Antibody variants against the ribosome maturation factor RimM

The target is RimM, a ribosome maturation factor from a Bdellovibrionales bacterium. The site is a patch of strands and loops with a little helix at one edge, centred on a serine-rich loop and the strand that follows it.

Target sequence: MTTDGFIELGVVVKPHGFKGSFLVRSSAGEQSALRYIKNIYVGSSSSDAQPLSVTEAAWMPKGWKVSVNEIESEDAVDSIKGQSLFALRTDLQEPEANEFYVEDIVGLPVWDCDASRPIGNLMGVEPVSDRSIGGDRWWIRTQTGKEVAIPANARYVEEVNTKQGYIRLRNVGELC

The binder is an antibody Fv, numbered sequentially along each chain.

Starting design: VH: QVQLVQSGAEVKKPGSSVKVSCKASGYLFTRYSTHWVRQAPGQGLEWIGYISAVRGVTEYNQKFKDKATITADESTNTAYMELSSLRSEDTAVYYCARRVLKNAYWGQGTLVTVSS VL: DIQMTQSPSTLSASVGDRVTITCSASSSVKDVHWYQQKPGKAPKLLIYTTSNLASGVPARFSGSGSGTEFTLTISSLQPDDFATYYCHQTYSDPHTFGQGTKVEVK

All structures and effects on binding here are computed estimates, not measurements. Each variant is compared with the baseline, the best design so far, and its edits carry forward only if it becomes the new baseline.

Is the variant with heavy-chain Arg55Thr/light-chain Tyr48Lys worth pursuing? No, it is predicted to bind worse. Arg55 in CDR-H2 forms a salt bridge with the target's Asp4, hydrogen-bonds to the backbone of Asp4 and Ser46, and rests on Phe6. Threonine only grazes this area. The new framework lysine hydrogen-bonds to the target's Gln50, but this and a few gains elsewhere apparently fail to compensate.

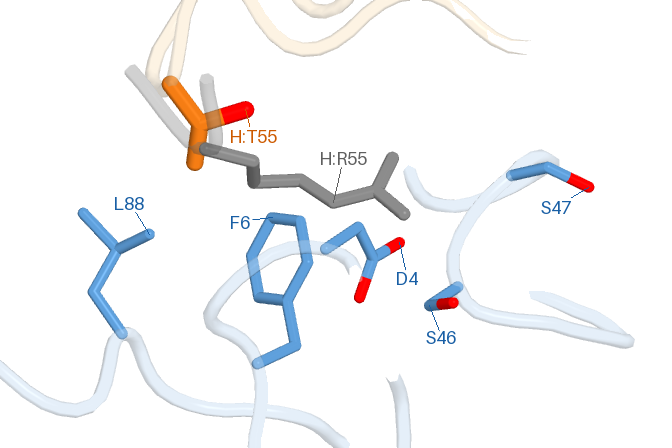
Heavy-chain Arg55Thr near the target's Asp4, Phe6 and Ser46, with the old side chain gray, the new one orange and target residues blue. The close-ups each come from a single predicted structure, whose polar contacts are dashed; a bond that most other predictions lack is treated as absent in the text.

Would heavy-chain Val54Leu tighten or loosen the grip on the target? Loosen it, by prediction. Val54 in CDR-H2 sits against the target's Leu88, and with leucine the complex has no reliable pose. Both side chains are hydrophobic, so size or shape is the likely problem.

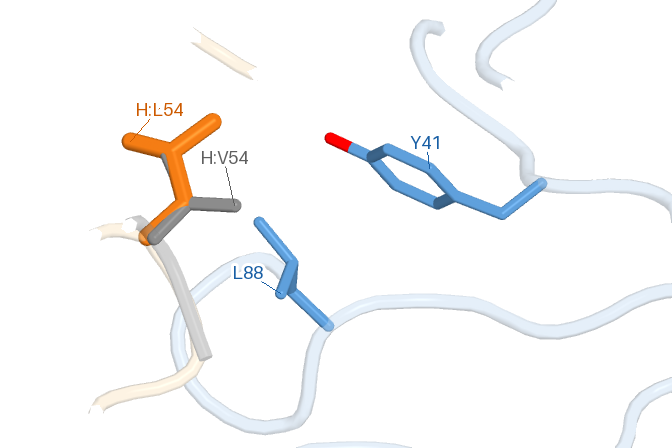
Heavy-chain Val54Leu beside the target's Tyr41 and Leu88.

Does binding get worse or better with heavy-chain Val54Arg? Much worse, in the prediction. A long, charged side chain replaces the valine facing the target's Leu88, and the pose is again uncertain. Both substitutions suggest that this spot suits a compact nonpolar residue.

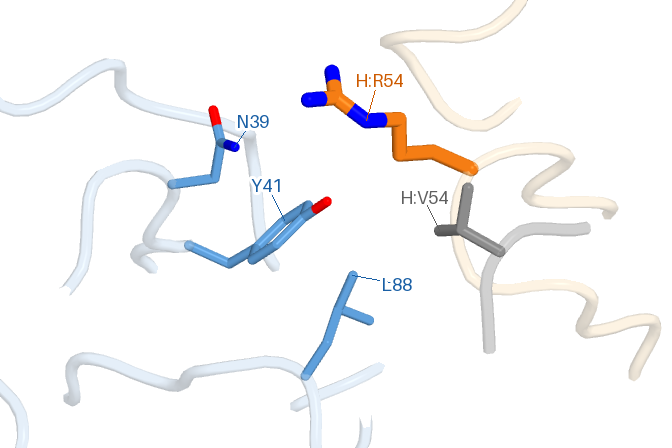
Heavy-chain Val54Arg with the target's Asn39, Tyr41 and Leu88.

Is binding enhanced by heavy-chain Arg55Phe/light-chain Asp93Pro? No, predicted binding is greatly diminished. Phenylalanine cannot make the arginine's polar bonds, and proline in CDR-L3 cannot replace the aspartate's hydrogen bond to the target's Ser47. No trustworthy pose emerges, and either edit could be responsible.

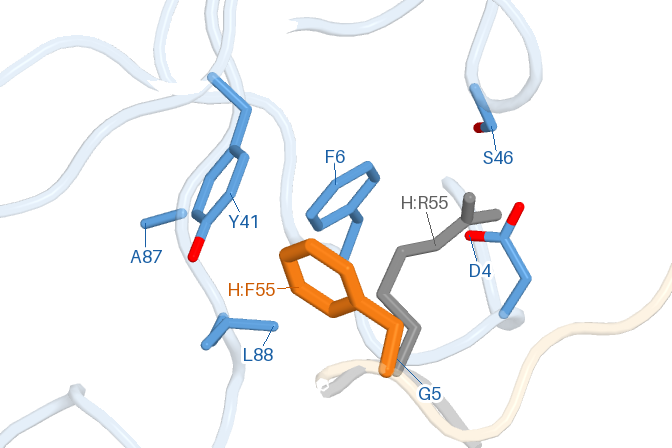
Heavy-chain Arg55Phe, laid onto the baseline's pose, near the target's Asp4, Phe6 and Leu88.

Does heavy-chain Arg99Ser/Lys102Arg strengthen or weaken the complex? It is predicted to weaken it greatly. In the baseline's CDR-H3, Arg99 lies against the target's Gln50, while Lys102 only brushes Ala76. The variant cannot be placed with confidence. Losing length and charge at 99 is the more drastic change, though the edits are not tested apart.

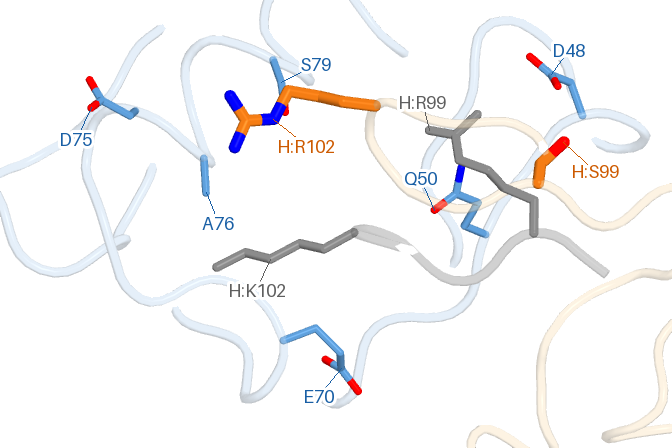
Heavy-chain Arg99Ser/Lys102Arg with the target's Asp48, Gln50 and Ala76.

Should heavy-chain Tyr50Trp/Arg99Tyr be avoided? Yes, computed binding drops sharply. Tyr50 in CDR-H2 leans on the target's Ser47, where tryptophan may be too bulky, and position 99 again loses its charge. With no dependable pose, these explanations remain guesses.

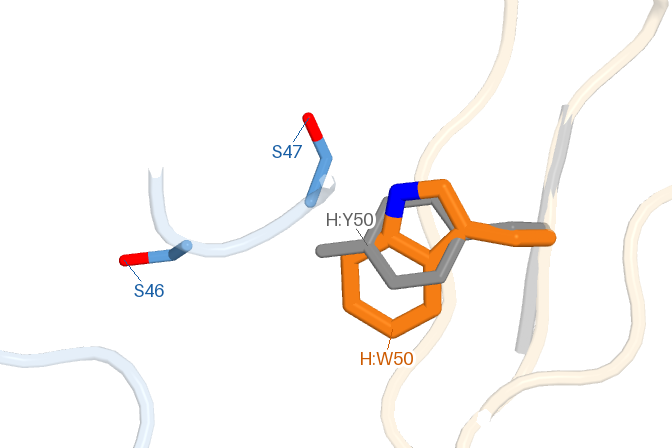
Heavy-chain Tyr50Trp, laid onto the baseline's pose, beside the target's Ser46 and Ser47.

Is heavy-chain Arg31Tyr worth pursuing? No, it is expected to bind far worse. Arg31 in CDR-H1 hydrogen-bonds to the target's Asn39 and lies along Tyr41 and Pro51. The tyrosine variant has no convincing pose, perhaps because a rigid ring cannot follow this surface as a flexible side chain does.

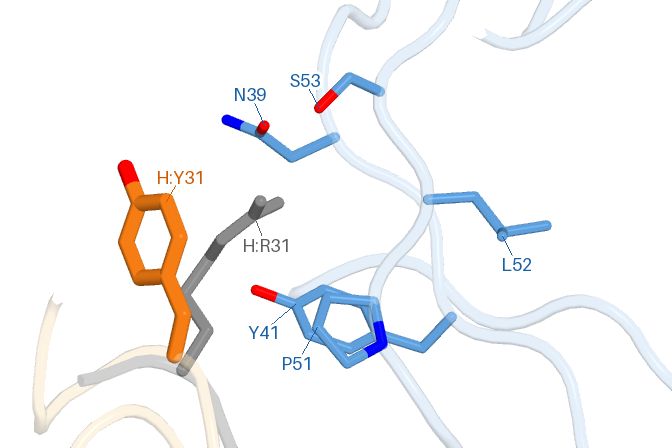
Heavy-chain Arg31Tyr near the target's Asn39, Tyr41 and Pro51.

Would heavy-chain Val57Tyr/Arg99Asn tighten or loosen the grip? Loosen it greatly, the prediction says. Val57 in CDR-H2 touches the target's Asp4, and tyrosine adds considerable bulk there. Asparagine leaves position 99 short and neutral. The resulting pose is too doubtful to show which matters more.

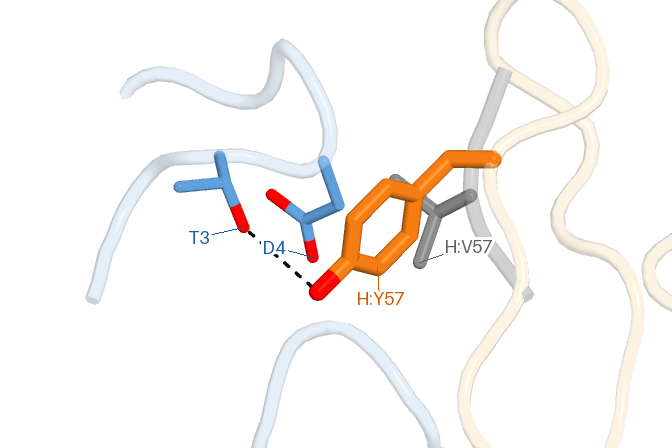
Heavy-chain Val57Tyr beside the target's Thr3 and Asp4.

Does binding get worse or better with heavy-chain Arg99Lys? Most likely neither, as modelled. Lysine trades the arginine's contact with the target's Gln50 for a salt bridge to Asp48, while light-chain Tyr91 loses its hold on the target's Ser44. This suggests that a long, positive side chain suits position 99, although the neutral replacements all came with second edits. The baseline keeps arginine.

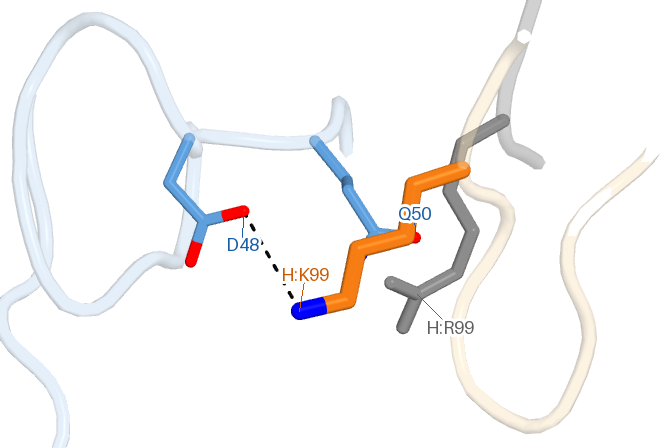
Heavy-chain Arg99Lys with the target's Asp48 and Gln50.

Is binding enhanced by light-chain Lys30Gln/Asn52Asp? No, it is much diminished in the prediction. Lys30 in CDR-L1 skims the target's Ser44 and Lys81 to Gln83, and Asn52 in CDR-L2 rests on Ser79. Both edits make the binder more negative, which may suit this acidic target poorly, but no reliable pose is available to check that idea.

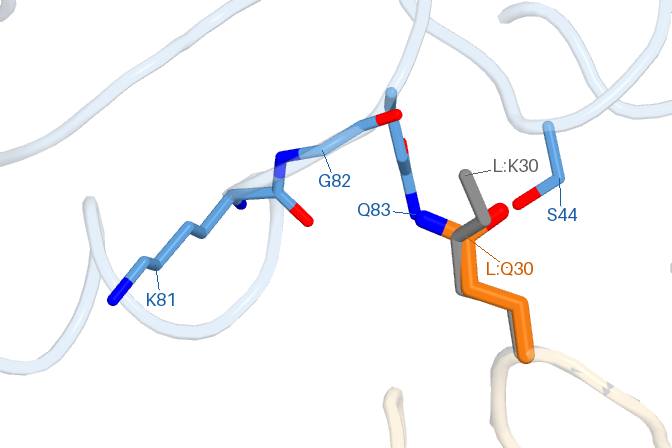
Light-chain Lys30Gln, laid onto the baseline's pose, near the target's Ser44, Lys81, Gly82 and Gln83.

Does heavy-chain Arg31Phe/Arg55Thr strengthen or weaken the complex? It is computed to weaken it severely, leaving the pose unresolved. The edits remove the arginines that bond to the target's Asn39 and Asp4. The result echoes the earlier aromatic at 31 and threonine at 55, without separating their effects.

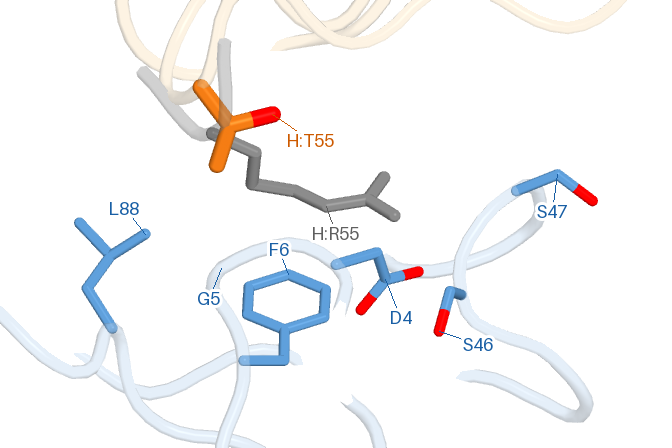
Heavy-chain Arg55Thr, laid onto the baseline's pose, near the target's Asp4, Phe6 and Ser46.

Should heavy-chain Val100Tyr be avoided? No, it boosts predicted binding and becomes the baseline. Valine in CDR-H3 scarcely reaches the target's Gln50. Tyrosine lies against both Gln50 and Pro51 and hydrogen-bonds to the Pro51 backbone. Aromatic rings pack well on proline, and this one probably fills space that valine leaves empty. As the only edit, it can take the credit.

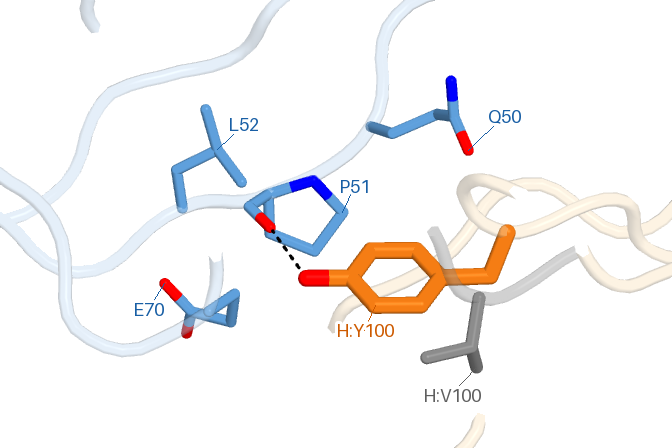
Heavy-chain Val100Tyr with the target's Gln50, Pro51 and Leu52.

Is heavy-chain Ser33Asn/Arg55Ala worth pursuing? Yes, it is predicted to bind better, and both edits join Tyr100 in the baseline. Ser33 in CDR-H1 hardly meets the target's Ala49, whereas the longer asparagine hydrogen-bonds to the backbone of Ser46 and Ser47. Ala55 gives up the arginine's salt bridge and hydrogen bonds but nestles against the target's Gly5 and Phe6.

Elsewhere, heavy-chain Val57 leaves the target's Asp4, and light-chain Lys30 gains a hydrogen bond to the target's Ser84. The salt bridge is evidently dispensable here. Alanine may fit more closely than threonine or phenylalanine, or Asn33 may simply outweigh a loss at 55.

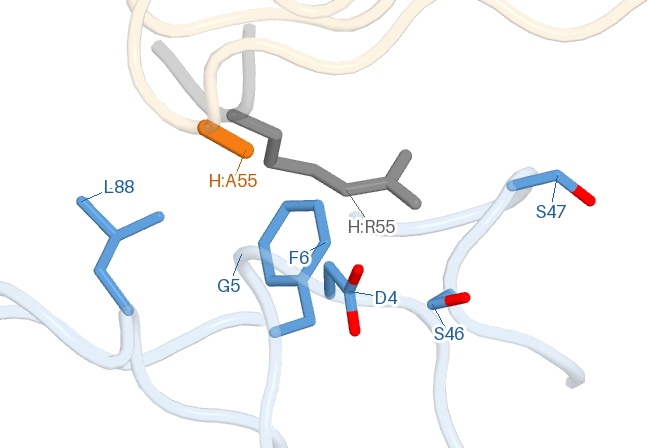
Heavy-chain Arg55Ala near the target's Asp4, Gly5, Phe6 and Ser46.

Would light-chain Tyr91Lys/His95Gln tighten or loosen the grip? Tighten it, as modelled, so this CDR-L3 pair enters the baseline. Lys91 makes less contact with the target's Ser44 than tyrosine does, and Gln95 keeps the histidine's hydrogen bond to Ser47 without its packing. Heavy-chain Ser52 gains contact with the target's Phe6, while light-chain Lys30 loses the target's Ser44 and Ser84. These contacts do not readily explain the gain, though added positive charge might help.

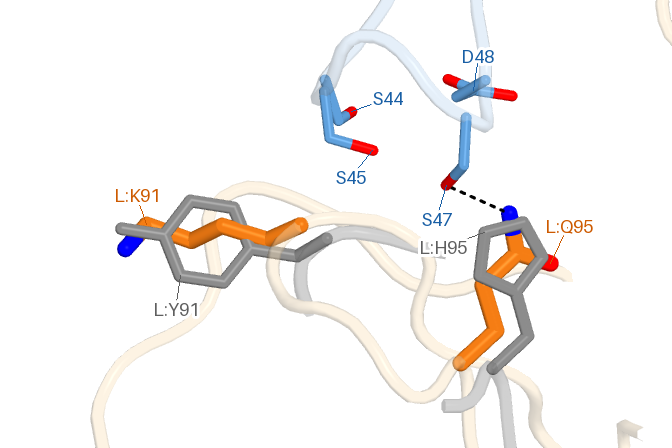
Light-chain Tyr91Lys/His95Gln with the target's Ser44, Ser45, Ser47 and Asp48.

Does binding get worse or better with heavy-chain Arg31Gln/light-chain Tyr48Ile? Most likely neither, by prediction, so the baseline stands. By now Arg31 rests only on the target's Pro51, which glutamine just grazes. Isoleucine meets the target's Ser79 as the framework tyrosine does. New packing by heavy-chain Val54 on the target's Tyr41, and by light-chain Thr49 on Ser79, may offset the small loss. In this setting, position 31 does not seem to need a charge.

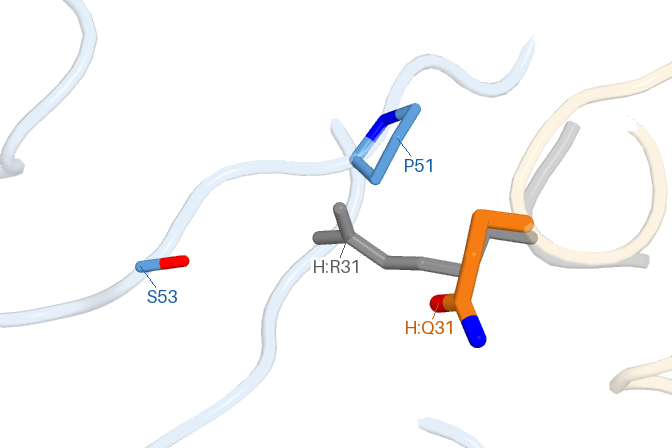
Heavy-chain Arg31Gln beside the target's Pro51 and Ser53.

Is binding enhanced by heavy-chain Ala55Arg/Tyr100Val? No, predicted binding is diminished, and the baseline stays. Both edits restore starting residues. Arg55 recovers its bonds to the target's Asp4 and Ser46, but the backbone hydrogen bond that Ala55 now makes with Gly5 disappears. Val100 gives up the tyrosine's packing and its bond to the target's Pro51. The loss fits the earlier benefit of Tyr100, leaving the effect of position 55 alone unsettled.

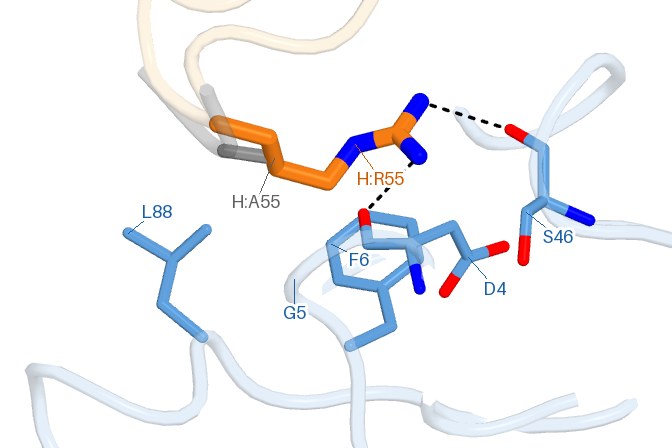
Heavy-chain Ala55Arg near the target's Asp4, Gly5, Phe6 and Ser46.

The best design overall carries heavy-chain Ser33Asn/Arg55Ala/Val100Tyr and light-chain Tyr91Lys/His95Gln. It is predicted to bind far better than the starting design, with a confidently modelled interface.

Final design: VH: QVQLVQSGAEVKKPGSSVKVSCKASGYLFTRYNTHWVRQAPGQGLEWIGYISAVAGVTEYNQKFKDKATITADESTNTAYMELSSLRSEDTAVYYCARRYLKNAYWGQGTLVTVSS VL: DIQMTQSPSTLSASVGDRVTITCSASSSVKDVHWYQQKPGKAPKLLIYTTSNLASGVPARFSGSGSGTEFTLTISSLQPDDFATYYCHQTKSDPQTFGQGTKVEVK

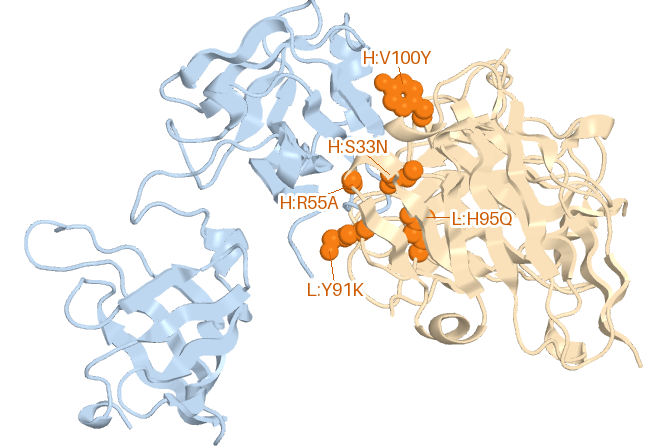
The final complex, with the target pale blue, the binder pale orange and side chains that differ from the start as orange spheres.

The predictions favor a binder that surrounds the target's Ser45 to Asp48 with polar partners. Heavy-chain Asn33 and His35 bond to this loop's backbone, light-chain Asp93 and Gln95 to Ser47, and light-chain Thr90 to Ser45 and Asp48. Heavy-chain 99 does best with arginine or lysine, either of which can pair with Asp48. On the target's adjoining Gln50 and Pro51, the clearest preference is for tyrosine at heavy-chain 100, beside a backbone hydrogen bond from heavy-chain Leu101.

Near the target's Gly5, Phe6 and Leu88, the predictions favor compact heavy-chain residues: valine at 54 and, at least alongside Asn33, alanine at 55. They argue against enlarging heavy-chain 54 or placing an aromatic at heavy-chain 31. On the weaker evidence of paired edits, they also discourage neutral residues at heavy-chain 99, extra bulk at heavy-chain 50 or 57, proline at light-chain 93, and a more negative light-chain surface.